Designing an antibody Fv against the sulfurtransferase TusA

How do you grip a surface where positive charges sit right beside exposed hydrophobic side chains? That is the problem at this site on TusA, a sulfurtransferase from Alphaproteobacteria. A helical stretch mixes lysine and arginine with leucine and valine, a loop offers bare backbone, and a second helical stretch adds polar and aromatic groups. A binder has to cover the greasy parts while giving partners to the polar groups it takes away from water.

Here is the target: MKDSVENYEIILDTSGTECPIPVLKARRLTSTLKDGTIVKIIATDPLAEADFQHYCSQSNYEYLSCHKQNGKIIIRYKFKNI

And here is the starting Fv: VH: QVQLQESGPGLVKPSETLSLTCTVSGFSVSEGEWHWVRQAPGKGLEWLGVIIDGVMAYYNTPFTSRLTISVDTSKNQFSLKLSSVTAADTAVYYCARLTDTYEIHWGQGTLVTVSS VL: EIVLTQSPDFQSVTPKEKVTITCRASQSVRTDLHWYQQKPDQSPKLLIKHASTLQSGIPSRFSGSGSGTDFTLTINSLEAEDAATYYCQQDYNSPITFGQGTKLEIK

Folding the sequences together gives this model.
Amino acid sequence: MKDSVENYEIILDTSGTECPIPVLKARRLTSTLKDGTIVKIIATDPLAEADFQHYCSQSNYEYLSCHKQNGKIIIRYKFKNI
Amino acid sequence: QVQLQESGPGLVKPSETLSLTCTVSGFSVSEGEWHWVRQAPGKGLEWLGVIIDGVMAYYNTPFTSRLTISVDTSKNQFSLKLSSVTAADTAVYYCARLTDTYEIHWGQGTLVTVSS
Amino acid sequence: EIVLTQSPDFQSVTPKEKVTITCRASQSVRTDLHWYQQKPDQSPKLLIKHASTLQSGIPSRFSGSGSGTDFTLTINSLEAEDAATYYCQQDYNSPITFGQGTKLEIK
């Protein structure tokens, strides 16, 4: 068996947009993602943290982190093909 | 093949609640983007709102106080309730699914008339 | 809210002619601008997604161009079946909005 785990990170910049747009854009990526891909969301809507926590919970994705940097909200989660 | 079909009363009295159901076949309503769009007679298209993955609902600003979008997974349906209707809510109502490859599946549309 | 303004509101056109419909956004939508066709008593039909990508099954006489605030839908050789109302739509930001529509009729 090939041990080719891709450390694959996708960055989705949703700065300047409001809910539901960040989650809609993230959801539309799923057809392009490999199992285990780390999705990094850059957002400016203060509701984005709660939205992505809910999205990950409903989708059974692994929510990794959320922090603020330079006026932006940086969210990471791991996509899972279920 | 995914199919959507709107159903509900064609006539609703003013001040009452307009209630519509979109029955979905060929895909689970608990996943994806499920939109409601309406079109007043002779007018353009107006986005009403979306429910994402069966639980996350978002509404167009003028409707936030009177619109509810919800899902019934046991019947594979999603629904629209619009309270306190007036003649201005007379329209053809469409349900739609948007896929993550940006393909859209529309219902056939159903006319709802608000009249006494 | 992002207002989409289409031009013209109405156009009467001879078959085989080139038709151009424009859509101007009140602020940049980048390329998140989509075009729909709607015939009487029918649901809208997606023609062009993301400004310029032709939807599967749509004839190649349809094309889209633009980014930011100015967008164009082109029908290079109009056919009788293209008589319809055309809408632009953006989902760059909430709320999702549509243009007011452009009605094309055949002379």
């Amino acid at each position: 068996m090939k041990d080719s785990v891709e450390n694959y990170e996708i960055i989705l910049d949703t700065s300047g947009t409001e809910c539901p747009i960040p989650v809609l854009k993230a959801r539309r990526l799923t057809s392009t993602l490999k199992d285990g891909t780390i999705v990094k969301i850059i957002a400016t809507d203060p509701l984005a943290e709660a939205d992505f926590q809910h999205y990950c919970s409903q989708s059974n994705y692994e929510y990794l982190s959320c922090h603020k940097q330079n006026g932006k909200i940086i969210i990471r989660y791991k996509f899972k093909n279920i | 093949q995914v199919q959507l079909q709107e159903s509900g009363p064609g006539l609703v009295k003013p001040s009452e609640t307009l209630s519509l159901t979109c029955t979905v076949s060929g895909f689970s309503v608990s996943e994806g983007e499920w939109h409601w769009v309406r079109q007043a007679p002779g007018k353009g298209l107006e986005w009403l709102g979306v429910i994402i993955d069966g639980v996350m609902a978002y509404y167009n600003t003028p409707f936030t106080s009177r619109l509810t979008i919800s899902v019934d997974t046991s019947k594979n349906q999603f629904s629209l309730k619009l309270s306190s209707v007036t003649a201005a809510d007379t329209a053809v109502y469409y349900c739609a699914r948007l896929t993550d490859t940006y393909e859209i599946h529309w219902g056939q549309g159903t006319l709802v008339t608000v009249s006494s | 809210e992002i207002v989409l303004t289409q031009s013209p509101d109405f156009q009467s056109v001879t078959p085989k002619e080139k038709v151009t419909i424009t859509c101007r956004a009140s602020q940049s939508v980048r390329t998140d601008l989509h075009w729909y066709q709607q015939k009487p008593d029918q649901s809208p039909k997606l023609l062009i997604k993301h400004a310029s990508t032709l939807q599967s099954g749509i004839p190649s006489r349809f094309s889209g161009s633009g980014s930011g605030t100015d967008f164009t839908l082109t029908i290079n050789s109009l056919e009788a079946e293209d008589a319809a109302t055309y809408y632009c739509q953006q989902d760059y930001n909430s709320p999702i909005t549509f243009g007011q529509g452009t009605k094309l009729e055949i002379k």

Every structure we discuss is predicted, and every change in binding is a model's estimate rather than a measurement. Numbering runs sequentially along each chain, not by an antibody scheme. Binder residues are marked heavy or light, and all others belong to the target. Each trial is built on, and compared with, the best design so far, which we call the current lead.

Trial 1. We begin in CDR-L3 with light Asp91Gln, which underperforms the starting design in silico. The aspartate forms a salt bridge with target Arg28, whereas glutamine offers only a hydrogen bond. The bridge from light Asp32 to Lys25 also disappears. Negative charge seems to matter beside this basic helix.

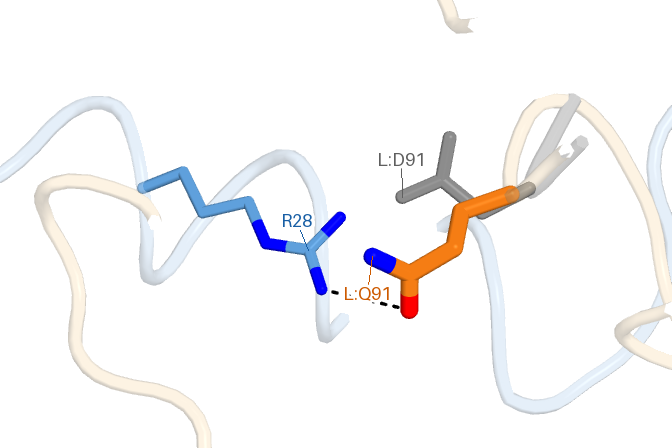
Light Asp91Gln beside target Arg28, with the old side chain gray, the new one orange and the target blue. Throughout, dashed lines are the polar contacts of just the one model drawn; the discussion ignores those that don't recur across predictions.

Trial 2. The combination heavy Asp53Trp/heavy Tyr102Asp/light Asp32Gln/light Asn93Ser is expected to reduce affinity sharply. In the current lead, heavy Asp53 pairs with Arg27, heavy Tyr102 grazes Arg28, light Asp32 pairs with Lys25, and light Asn93 holds the target loop's backbone. The variant cannot be placed reliably on the target, so we cannot say which replacement does the harm.

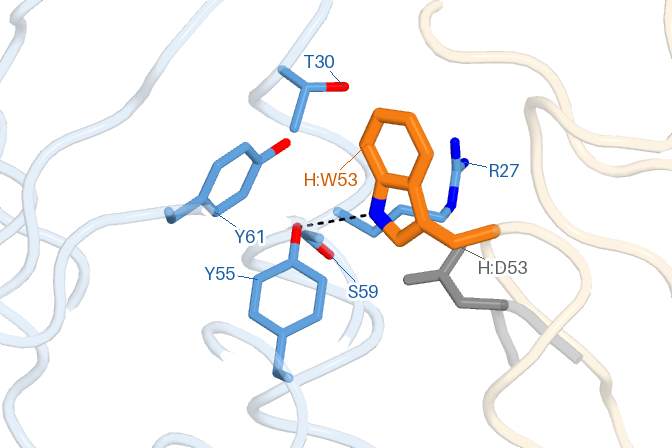
Heavy Asp53Trp with target Arg27, Thr30, Tyr55, Ser59 and Tyr61.

Trial 3. Heavy Tyr58Val, in CDR-H2, underperforms in silico. Tyrosine rests against Cys19, Pro20 and Asp51 and hydrogen-bonds to that aspartate. Valine still meets Cys19 and Pro20 but falls short of Asp51, and heavy Met56 loses touch with His54. The tyrosine's value probably lies in spanning loop and helix with a ring and a polar tip.

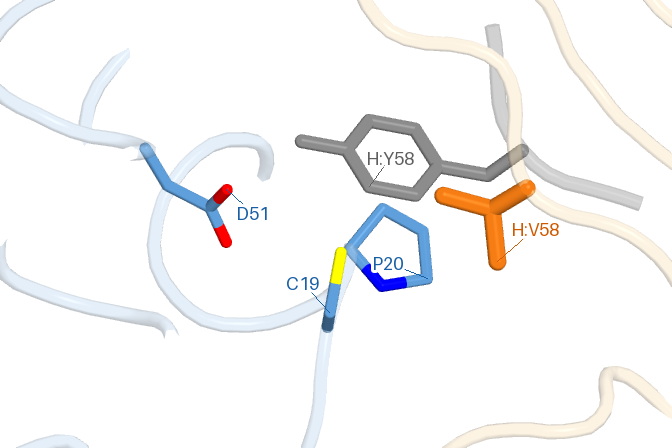
Heavy Tyr58Val with target Cys19, Pro20 and Asp51.

Trial 4. With light Asn93Glu, in CDR-L3, we expect reduced affinity. Asparagine hydrogen-bonds to the backbone of Gly16 and Glu18 and lies against Thr17, while glutamate only brushes Gly16 and Ile21. An amide can both donate and accept hydrogen bonds. The longer carboxylate can only accept, which may explain the poor match.

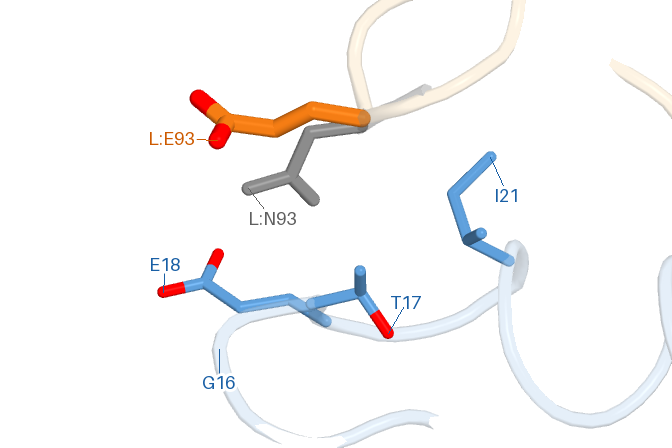
Light Asn93Glu with target Gly16, Thr17, Glu18 and Ile21.

Trial 5. Light Asp91Tyr underperforms the current lead in silico. The ring finds hydrophobic contact with Ile21 and Leu24, but the salt bridge to Arg28 goes, as does the hydrogen bond from heavy Asp100 to Thr30. Together with the glutamine result, this suggests that neither a neutral hydrogen bond nor added packing makes up for the charge here.

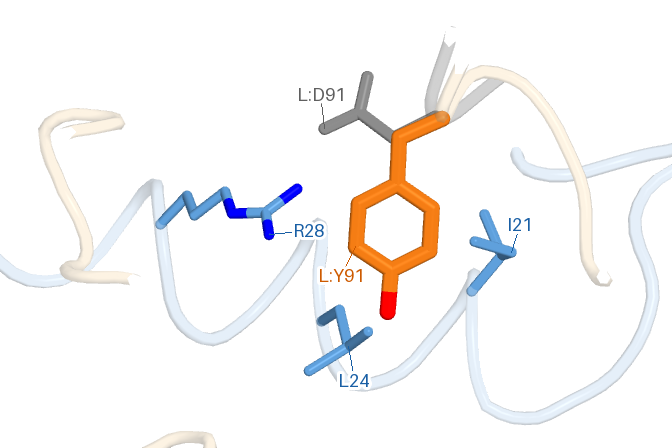
Light Asp91Tyr with target Ile21, Leu24 and Arg28.

Trial 6. Heavy Met56Val, in CDR-H2, is expected to reduce affinity. The long, flexible methionine fits among Val23, Asp51, His54 and Tyr55, and valine reaches only His54. Other contacts go too, including the hydrogen bond from light Ser94 to the Cys19 backbone. A short, branched side chain apparently cannot fill this patch, and the starting design remains the current lead.

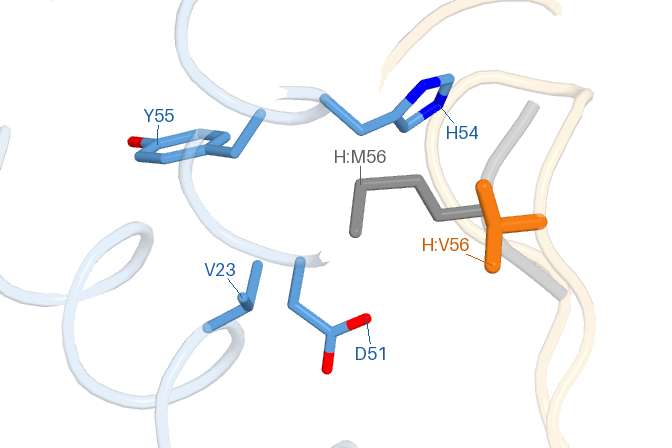
Heavy Met56Val with target Val23, Asp51, His54 and Tyr55.

Trial 7. In CDR-H3, heavy Leu98Val/heavy Tyr102Leu outperforms the starting design in silico and becomes the current lead. Heavy Leu102 settles against Arg28, which the tyrosine only grazed, while heavy position 98 stays at the fringe of that arginine. Heavy Asp100 shifts its packing from Arg28 to Arg27, and the backbone of light Tyr92 gains a hydrogen bond to Lys25, although light Asp91 loses its salt bridge. The benefit may come from this wider adjustment, and neither replacement can be credited alone.

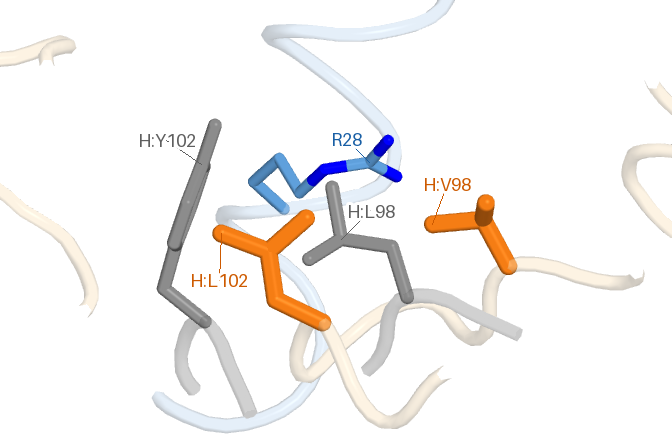
Heavy Tyr102Leu and heavy Leu98Val with target Arg28.

Trial 8. Heavy Asp53Arg, in CDR-H2, is expected to enhance affinity, and we carry it forward. Aspartate had paired with Arg27 and touched Gln58. Arginine lies along Tyr55, Gln58 and Ser59, hydrogen-bonding to Ser59 and the Gln58 backbone. Notice that Arg27 finds a new salt-bridge partner in heavy Glu33. The design thus seems to extend its hold on the second helical stretch while keeping the target's charge satisfied.

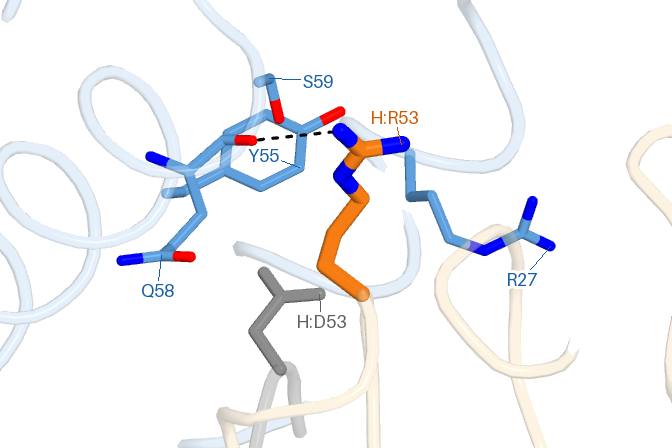
Heavy Asp53Arg with target Arg27, Tyr55, Gln58 and Ser59.

Trial 9. Nearby, heavy Val55Thr leaves predicted affinity about the same. Threonine, similar in shape to valine, keeps the contact with Gln58 and adds a hydrogen bond to it. Meanwhile heavy Arg53 loses its bond to the Gln58 backbone, so gain and loss may cancel. The current lead keeps its valine.

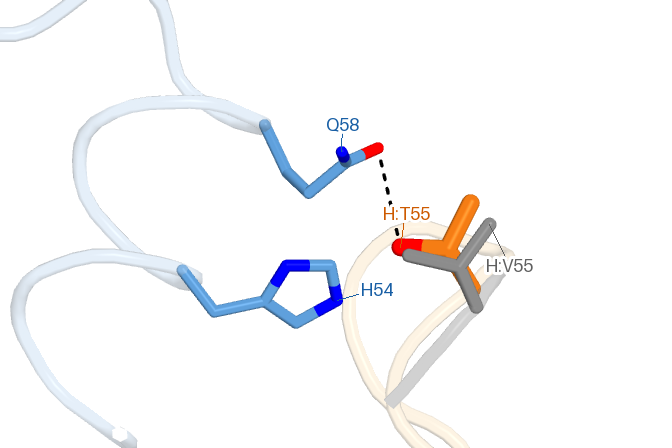
Heavy Val55Thr with target His54 and Gln58.

Trial 10. Heavy Ile52Leu/heavy Asp100Tyr/light Asn93Ile/light Ser94Leu underperforms by a wide margin in silico. In the current lead, heavy Ile52 leans on Leu24 and Arg27, heavy Asp100 bridges to Arg27 and hydrogen-bonds to Thr30 and Ser31, and both light residues bond to the loop backbone. No trustworthy arrangement emerges for the variant. Trading small polar groups for greasier bulk is a plausible cause.

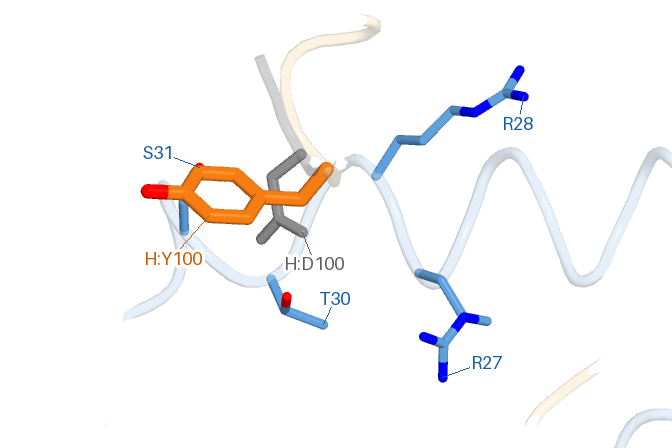
Heavy Asp100Tyr with target Arg27, Arg28, Thr30 and Ser31.

Trial 11. Heavy Ile52Val/light Arg30Glu roughly matches the current lead in silico and is not adopted. The smaller valine only skims Val23, Leu24 and Arg27, and heavy Arg53 loses its bond to the Gln58 backbone. Light position 30, in CDR-L1, has no lasting target contact with either charge. The isoleucine's closer packing looks dispensable, unless the two replacements offset each other.

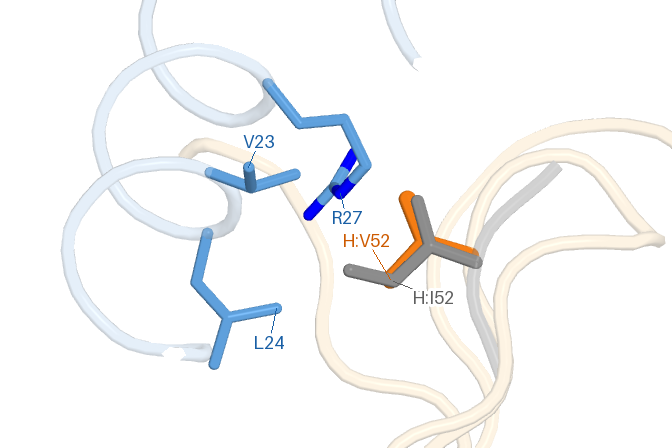
Heavy Ile52Val with target Val23, Leu24 and Arg27.

Trial 12. For heavy Gly32Asp/heavy Tyr58Val/heavy Asp100Tyr/light Ser94Tyr, we expect a large reduction in affinity. Heavy Gly32, in CDR-H1, had only slight contact with Arg27, but the others supplied hydrogen bonds to Asp51, Thr30, Ser31 and the Cys19 backbone. The modelled complex is too uncertain to show new contacts. Heavy Tyr58Val was unfavorable alone and may account for part of the drop.

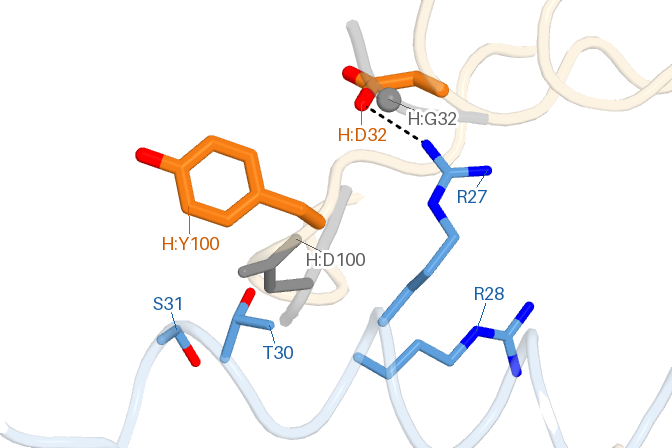
Heavy Asp100Tyr and heavy Gly32Asp with target Arg27, Arg28, Thr30 and Ser31.

Trial 13. Heavy Arg53Ser/heavy Met56Tyr/heavy Val98Asp/light Ser94Tyr strongly underperforms in silico. The set alters the arginine that reaches Ser59, the methionine in the Val23 patch, the valine whose backbone bonds to Arg27, and the serine that holds Cys19. With so much disturbed and no dependable structure, the cause stays open.

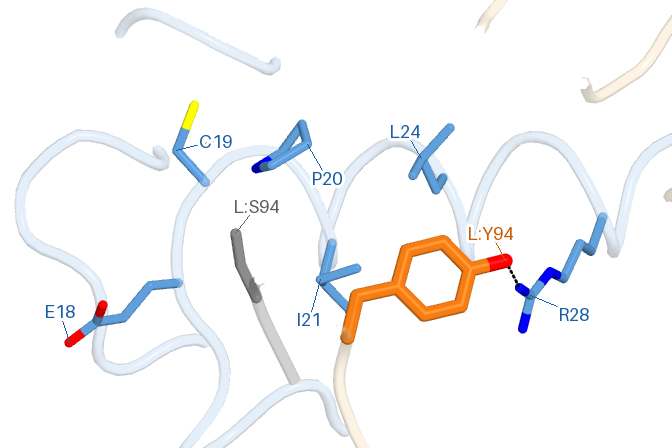
Light Ser94Tyr with target Glu18, Cys19, Pro20, Ile21, Leu24 and Arg28.

Trial 14. Heavy Asp100Glu/light Tyr92Leu is expected to reduce affinity greatly. Glutamate preserves the salt bridge with Arg27 but loses the hydrogen bonds to Thr30 and Ser31. Light position 92, in CDR-L3, makes only glancing contact before and after. We might infer that heavy position 100 needs aspartate's exact length as well as its charge, though the light replacement could also contribute.

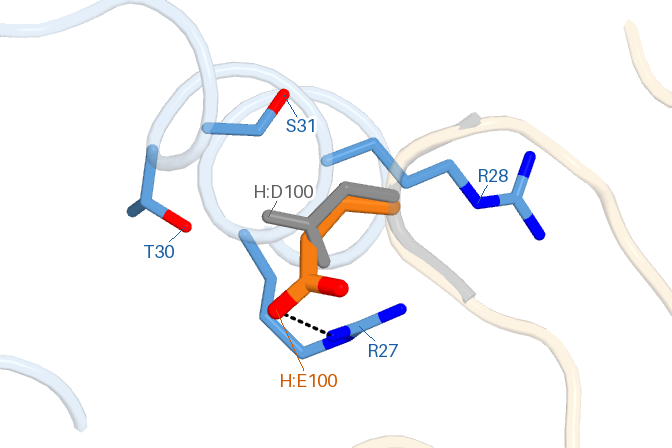
Heavy Asp100Glu with target Arg27, Arg28, Thr30 and Ser31.

Trial 15. Heavy Arg53Lys/heavy Met56Phe/heavy Tyr58Ile/light Tyr92Phe underperforms severely in silico. Heavy Lys53 touches Ser59 without arginine's hydrogen bonds, heavy Phe56 misses Tyr55, and heavy Ile58 loses Asp51, just as valine did. Light Phe92 does sit closer against Thr17. Broadly similar side chains seem unable to reproduce the detailed fit of CDR-H2, although we cannot apportion the loss.

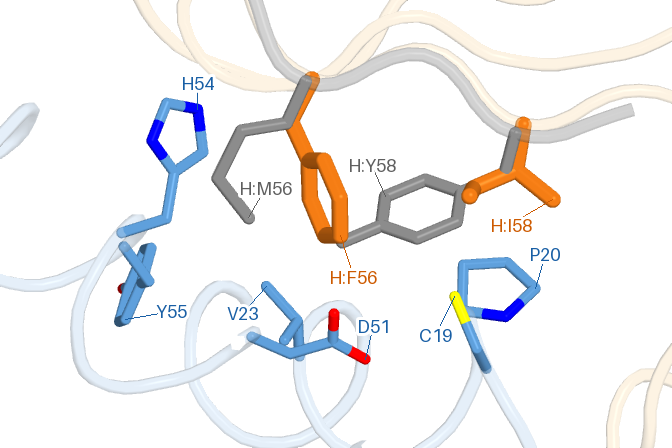
Heavy Met56Phe and heavy Tyr58Ile with target Cys19, Pro20, Val23, Asp51, His54 and Tyr55.

Trial 16. Heavy Ile52Val/heavy Val55Thr/heavy Leu102Tyr/light Arg30Glu outperforms the current lead in silico and takes its place. The restored heavy Tyr102 now rests against Arg28, which leucine by this stage only brushed. Heavy Thr55 hydrogen-bonds to Gln58 as heavy Arg53 releases that residue's backbone, heavy Val52 eases away from Leu24 and Arg27, and light Glu30 makes no steady contact. Three of these replacements appeared in earlier neutral trials, which points toward the tyrosine, but it is not tested alone and the combination may be what matters.

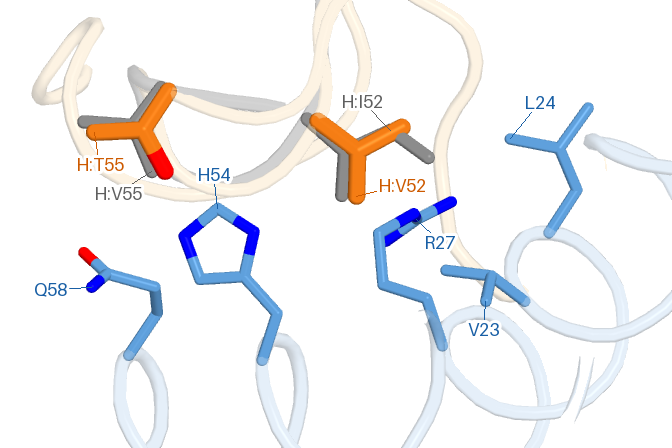
Heavy Ile52Val and heavy Val55Thr with target Val23, Leu24, Arg27, His54 and Gln58.

Trial 17. With heavy Gly32Ala/heavy Glu33Gln/light Asp32Glu/light Asn93Asp, a steep reduction in affinity is expected. The set enlarges a glycine near Arg27, neutralizes the glutamate that bridges Arg27 and Arg28, lengthens the partner of Lys25, and removes a hydrogen-bond donor beside the loop. Any of these could matter, and the model finds no convincing placement that would help us choose.

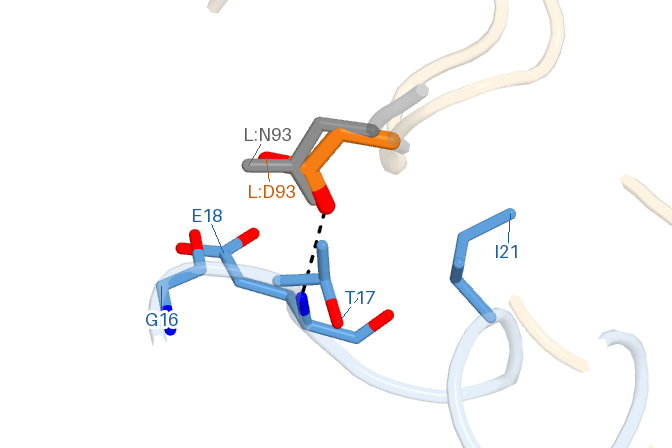
Light Asn93Asp with target Gly16, Thr17, Glu18 and Ile21.

The best design overall comes from trial 16, and it far outperforms the start in silico. It carries heavy Ile52Val/heavy Asp53Arg/heavy Val55Thr/heavy Leu98Val/light Arg30Glu, with heavy position 102 back at tyrosine, and its interface is predicted with confidence.

Here is its sequence: VH: QVQLQESGPGLVKPSETLSLTCTVSGFSVSEGEWHWVRQAPGKGLEWLGVIVRGTMAYYNTPFTSRLTISVDTSKNQFSLKLSSVTAADTAVYYCARVTDTYEIHWGQGTLVTVSS VL: EIVLTQSPDFQSVTPKEKVTITCRASQSVETDLHWYQQKPDQSPKLLIKHASTLQSGIPSRFSGSGSGTDFTLTINSLEAEDAATYYCQQDYNSPITFGQGTKLEIK

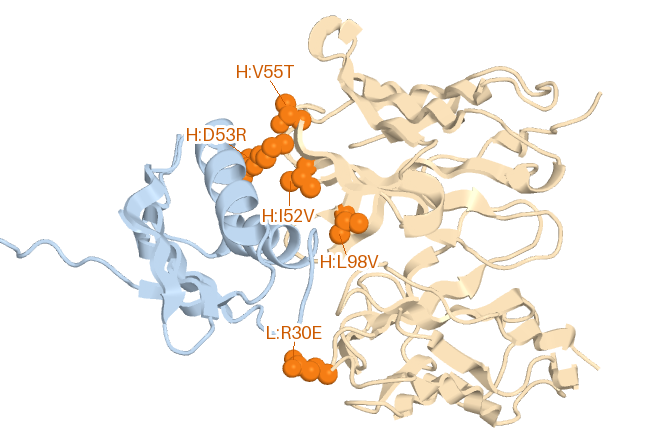
The whole final complex, with the target pale blue, the binder pale orange and the side chains that differ from the start as orange spheres.

So what does this target want? Along the basic helix, the predictions favor well-placed acids: heavy Glu33 for Arg27 and Arg28, light Asp91 for Arg28, light Asp32 for Lys25, and heavy Asp100 for Arg27, Thr30 and Ser31. At the loop, they favor small polar side chains, light Asn93 and light Ser94, that bond to backbone. Toward the second helical stretch they favor reach, with flexible heavy Met56 in the Val23 patch, heavy Tyr58 spanning Pro20 and Asp51, and heavy Arg53 extending to Ser59.

Heavy positions 52, 55 and 102 appear more tolerant, with effects that may depend on their neighbors. The predictions argue against removing the charge at light Asp91, adding one at light Asn93, or shortening heavy Met56 or heavy Tyr58. They also disfavor changing several of the main contact residues at once, however conservative each replacement looks.